# Shaping a minibinder against a Flavobacteriaceae mobilization protein

We start with a helical minibinder of 90 residues, set against a mobilization protein from Flavobacteriaceae, or possibly one domain of it.

The target: MFGLFKKHPNFNSPEDKLKHEMHTKIANRAILIYRESPLKGTMLEGRALVDGINQAKEFYSNRSISISEDYRVSRENTIKIIDECARSVYNELIES

The starting design: SSSSSADKERRAIRAFVAEVENLVEDVKQLIANLEKAGKKKLVRRLLQDKLPLVRFYIRKVEASDINAEELEKAKGILKRVKKAAEKALA

Every structure and outcome here is a computer prediction, and no affinity has been measured.

The binder's first helix runs along a largely polar target face, from K17 to R35. In the loop that follows, binder K39 lies against target Y34, L49 and L93 and forms a salt bridge with E45. The second helix then passes target E92, H23 and T24 on its way to H8 and P9. Each mutant is made from, and compared with, the best design so far, which we call the working design.

## Around target T24 and N28

Our first mutant is K50L. The binder's lysine, in the second helix, packs against target T24 and hydrogen-bonds to it. Computed binding goes down sharply, and the model cannot place the binder with confidence. Leucine keeps some hydrocarbon surface but has no donor group, so the hydrogen bond may be what is missed.

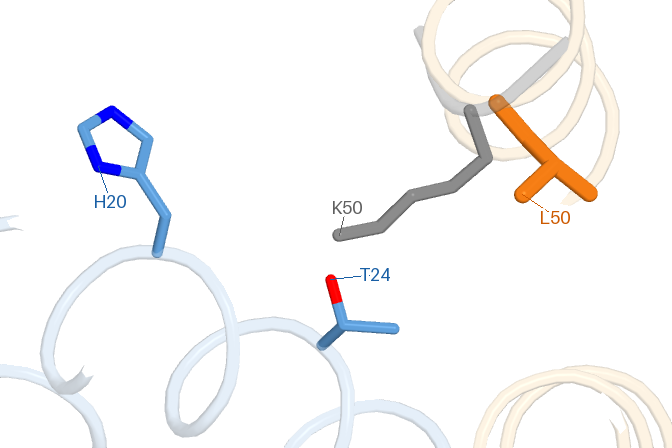
K50L overlaid near target H20 and T24, with the old side chain gray, the new one orange and target residues blue. Dashes in these pictures mark polar contacts in a single prediction; the description keeps to bonds found in a majority of the models.

Next is N33Q, in the first helix, where asparagine hydrogen-bonds to target R35 and to N28, backbone included, while resting on I31. This substitution is predicted to be tolerated, with about the same binding. However, the binder sits differently, and glutamine holds no lasting contact, so it is not simply doing asparagine's job. We keep N33.

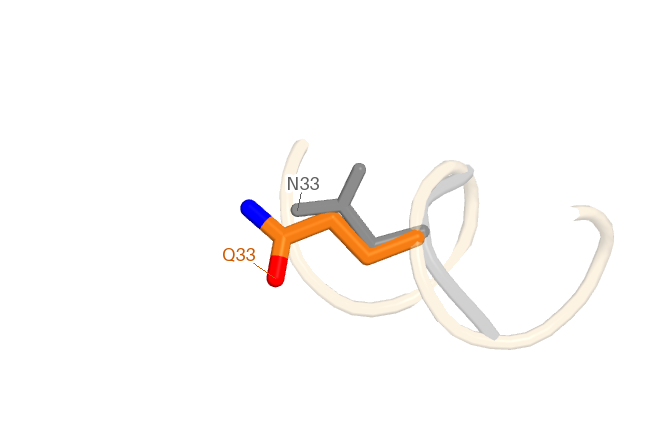
N33Q, with no target residue near enough to draw.

L30M alters a neighbor that packs on target T24 and N28 and makes a backbone hydrogen bond to N28. It is predicted to be very damaging, and no reliable pose emerges. Both residues are hydrophobic, which suggests that leucine's branched shape fits here better than a longer, more flexible chain.

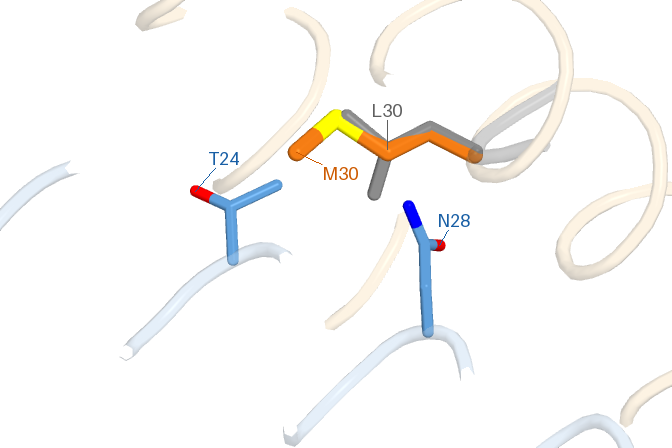
L30M overlaid beside target T24 and N28.

## The second helix and the binder's N-terminus

With L42N, we replace a leucine that lies against target E92 and L93. Computed binding hardly moves. The pose changes and asparagine has no persistent partner, so this tells us little about how a polar residue suits the original site. The leucine stays.

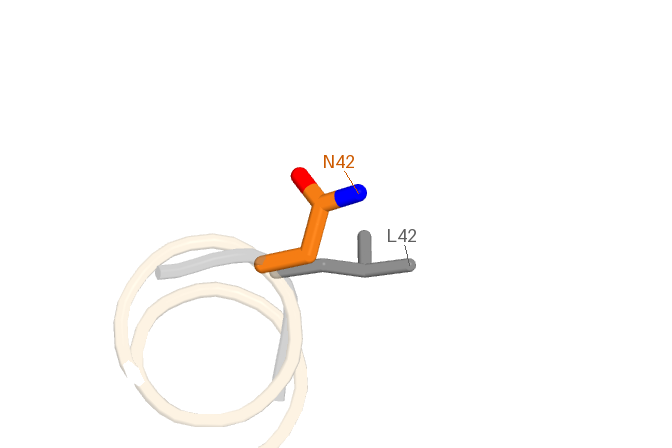
L42N, with no target residue within drawing range.

S5D puts a negative charge near the binder's N-terminus, where serine has no regular contact with the target. The substitution is predicted to be tolerated, without a gain, and we leave it behind. Aspartate also stays clear of the target. Elsewhere, binder E9 and I66 reach target M1 and binder K60 reaches L4, to no apparent benefit.

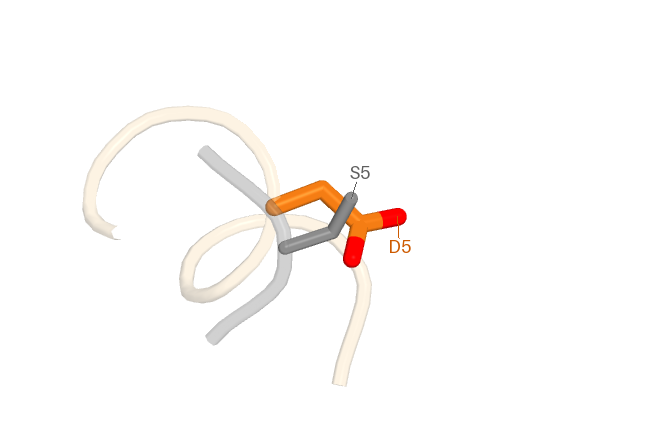
S5D, with no target residue close enough to appear.

## The first helix opposite target N28 and R35

N33L returns to the asparagine that links target N28 and R35. It is predicted to diminish binding severely, leaving the pose uncertain. Leucine is similar in size and might still pack on target I31, but its side chain cannot hydrogen-bond.

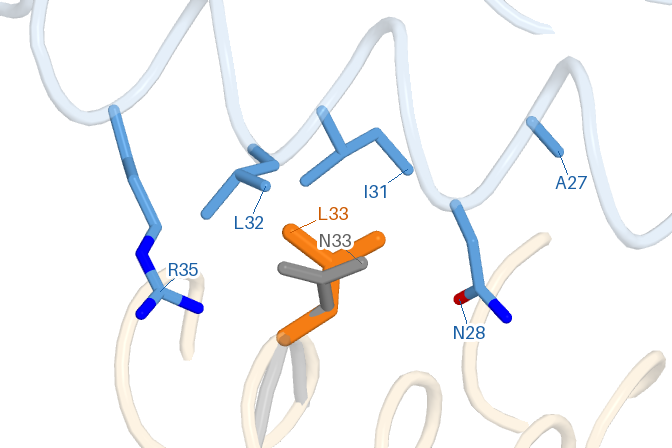
N33L overlaid among target N28, I31 and R35.

N33D keeps the shape of that same hydrogen-bonding residue and makes it acidic. Computed binding goes down, and again there is no dependable pose. Aspartate might attract target R35, but it lacks the amide donor that probably serves the N28 backbone. Of the residues tried here, only the amides maintain predicted binding, and only asparagine supports the original pose.

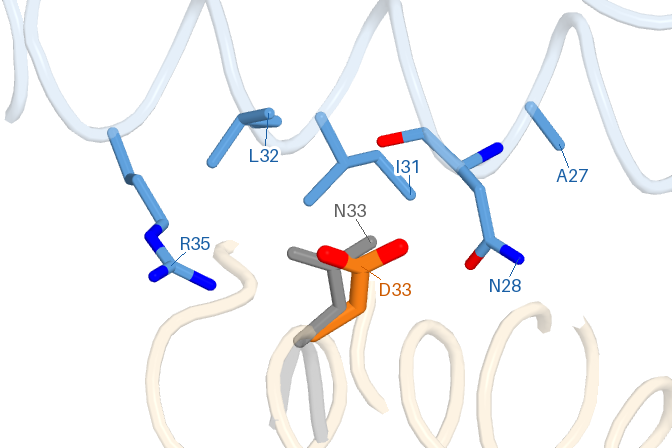
N33D overlaid near target N28, I31 and R35.

## Facing target H23 and T24

A32F/K50E changes an alanine that grazes target R35 together with the lysine bonded to T24. The pair is predicted to be highly damaging, and the model finds no convincing placement. Glutamate removes lysine's donor and phenylalanine adds bulk, but we cannot divide the blame.

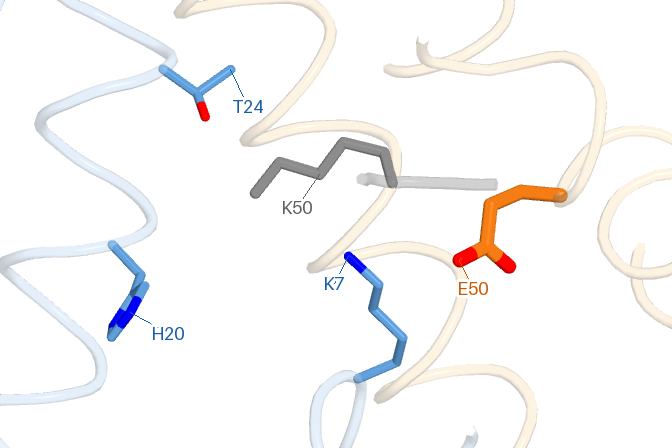
K50E overlaid with target K7, H20 and T24.

L46F enlarges a second-helix leucine that rests on target H23. Down goes computed binding, by a wide margin, and the pose is unresolved. A rigid ring may need more room than this spot offers.

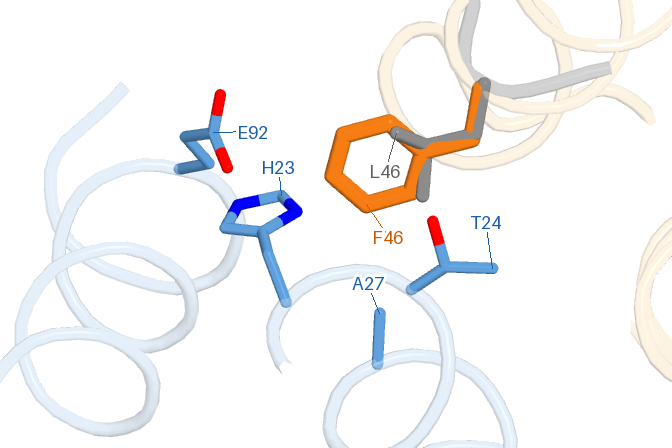
L46F overlaid near target H23, T24, A27 and E92.

In A15K/K50L, the first-helix alanine has no stable target contact, while the lysine is again the partner of T24. This mutant is predicted to diminish binding greatly, with no trustworthy pose. K50L did that alone, so we learn only that A15K does not rescue it.

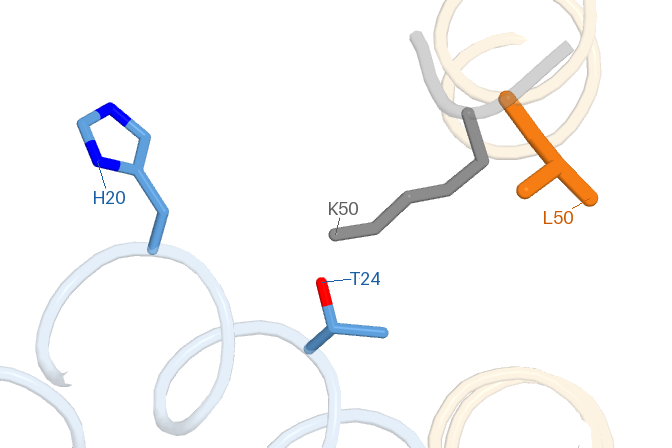
K50L from the double mutant, overlaid beside target H20 and T24.

## Along the second helix, from target H8 to L93

Now take L53I, at a leucine that packs against H8 in the target's N-terminal loop. Computed binding goes up sharply, and this becomes the working design. Yet isoleucine only brushes target P9, and binder D26 loses its packing on T24. Branching closer to the backbone may change how the helix settles, but the contacts do not explain the gain.

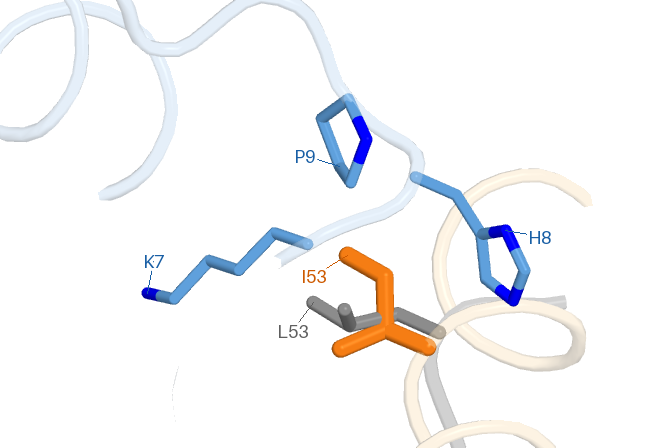
L53I beside target K7, H8 and P9.

L42F revisits the leucine on target E92 and L93. It is predicted to boost binding, and we carry it forward with I53. Phenylalanine keeps those contacts and extends to target H23 and A27, while binder L46 gives up H23. The larger nonpolar ring probably fills the space between these target helices more completely.

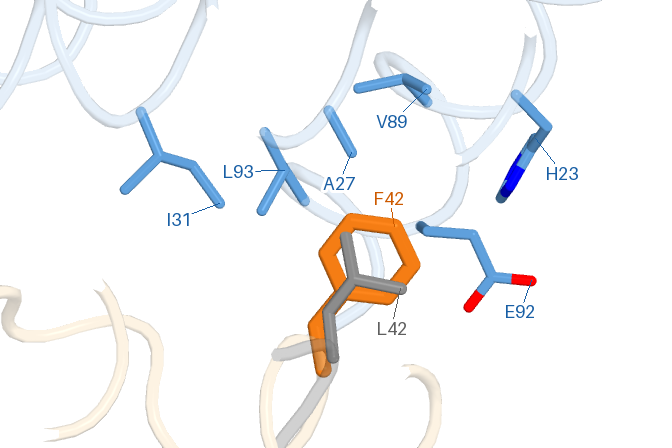
L42F among target H23, A27, I31, V89, E92 and L93.

F42H swaps that ring, with its contacts to target H23, A27, E92 and L93, for a smaller, polar one. The prediction is that this is very damaging, and the binder has no assured pose. Burying histidine's nitrogens here may be costly. Asparagine was tolerated earlier, but in another pose and on a design without I53.

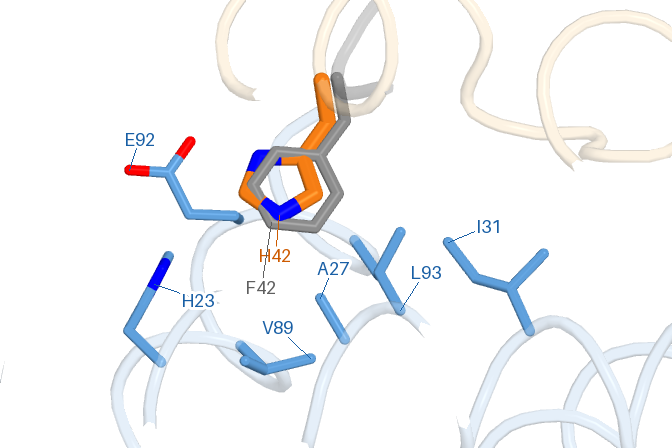
F42H overlaid among target H23, A27, I31, V89, E92 and L93.

K50Y puts tyrosine in place of the lysine that packs on and bonds to target T24. Computed binding goes down steeply, with no well-defined pose. Tyrosine can donate a hydrogen bond, so a donor alone seems insufficient. Lysine's flexible reach or positive charge, absent from every replacement tried, may be what matters.

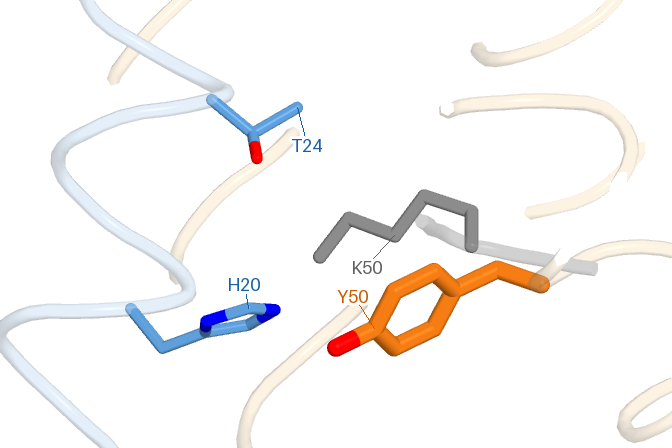
K50Y overlaid beside target H20 and T24.

## The flanks of the interface

N22V/F56W changes an asparagine that hydrogen-bonds to target E21 and K25, and a phenylalanine that now just skims P9. Together they are predicted to diminish binding. Tryptophan packs on target K7 and H8, and binder F42 picks up I31, but valine is only lightly in touch with E21 and K25. The lost hydrogen bonds may outweigh the added packing, though neither substitution is tested alone.

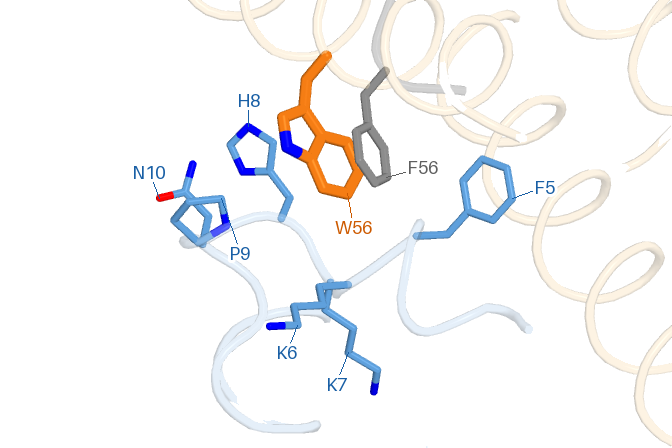
F56W beside the target loop from F5 to N10.

G38F/D49Q involves a loop glycine and a second-helix aspartate, neither consistently touching the target. This combination is predicted to be damaging. Phenylalanine reaches target I31, Y34 and L49, glutamine grazes H20, and binder K39 bonds to the L93 backbone. Meanwhile, hydrogen bonds involving backbone disappear from binder L30 and N33 to target N28, and from binder K36 to target K40. Replacing the flexible glycine may shift the first helix, but D49Q could also contribute.

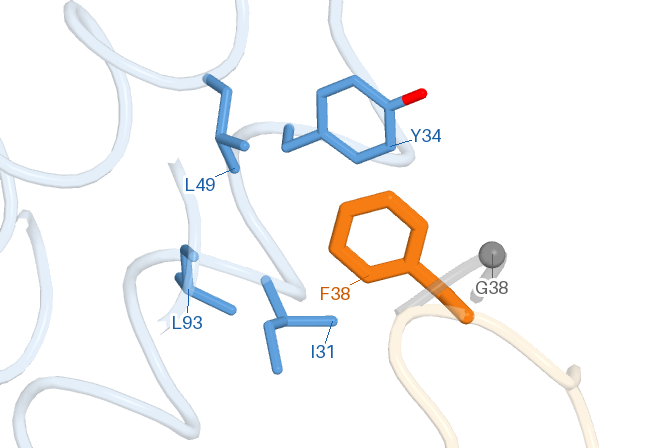
G38F with target I31, Y34, L49 and L93.

In A37S/K60Q, the loop alanine lightly touches target I31, R35 and K40, and the second-helix lysine has no settled partner. The pair is predicted to be advantageous, and we keep both. Serine packs on target R35, while glutamine packs on K6 and hydrogen-bonds to its backbone. Binder E9 and A12 also gain target L4, and binder F16 gains F5. Removing a positive charge near target K6 and K7 may help that loop settle, although we cannot credit either substitution separately.

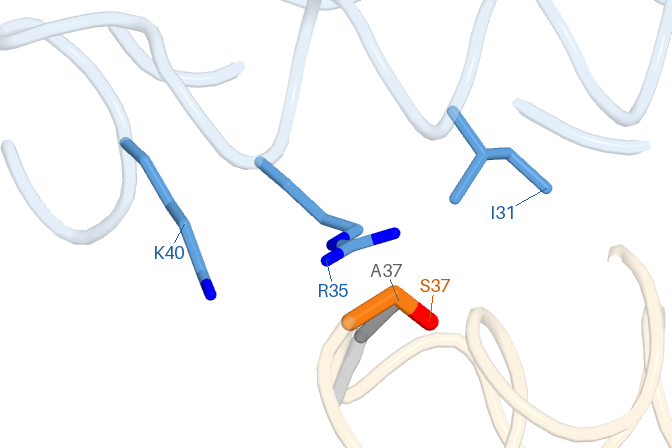
A37S beside target I31, R35 and K40.

## What this target asks of a binder

The best design overall carries A37S/L42F/L53I/K60Q. Its computed binding is far above the starting design's, and its interface is confidently modelled.

The final sequence: SSSSSADKERRAIRAFVAEVENLVEDVKQLIANLEKSGKKKFVRRLLQDKLPIVRFYIRQVEASDINAEELEKAKGILKRVKKAAEKALA

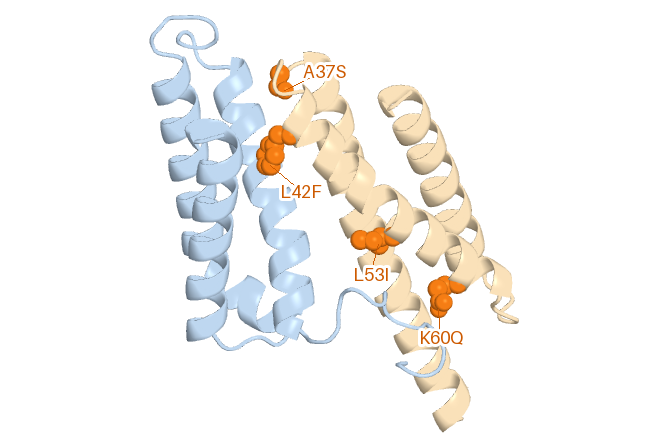
The final complex, with the target pale blue, the binder pale orange and side chains changed from the start as orange spheres.

At the center, the predictions favor leucine at binder position 30, asparagine at 33 and lysine at 50, combining close packing with hydrogen bonds around target T24, N28 and R35. They favor a large nonpolar ring at 42, between target H23 and L93, and isoleucine at 53, beside H8. Serine at 37 and glutamine at 60 are favored as a pair. Salt bridges from binder E19, D26, K39 and R45 to target K17, K25, E45 and E92 persist, though their worth is untested.

The predictions argue against replacing binder K50, and against methionine at 30, leucine or aspartate at 33, histidine at 42 and phenylalanine at 46. More tentatively, they favor keeping binder N22 and G38, since added packing does not pay in the mutants that give up hydrogen bonds along the first helix.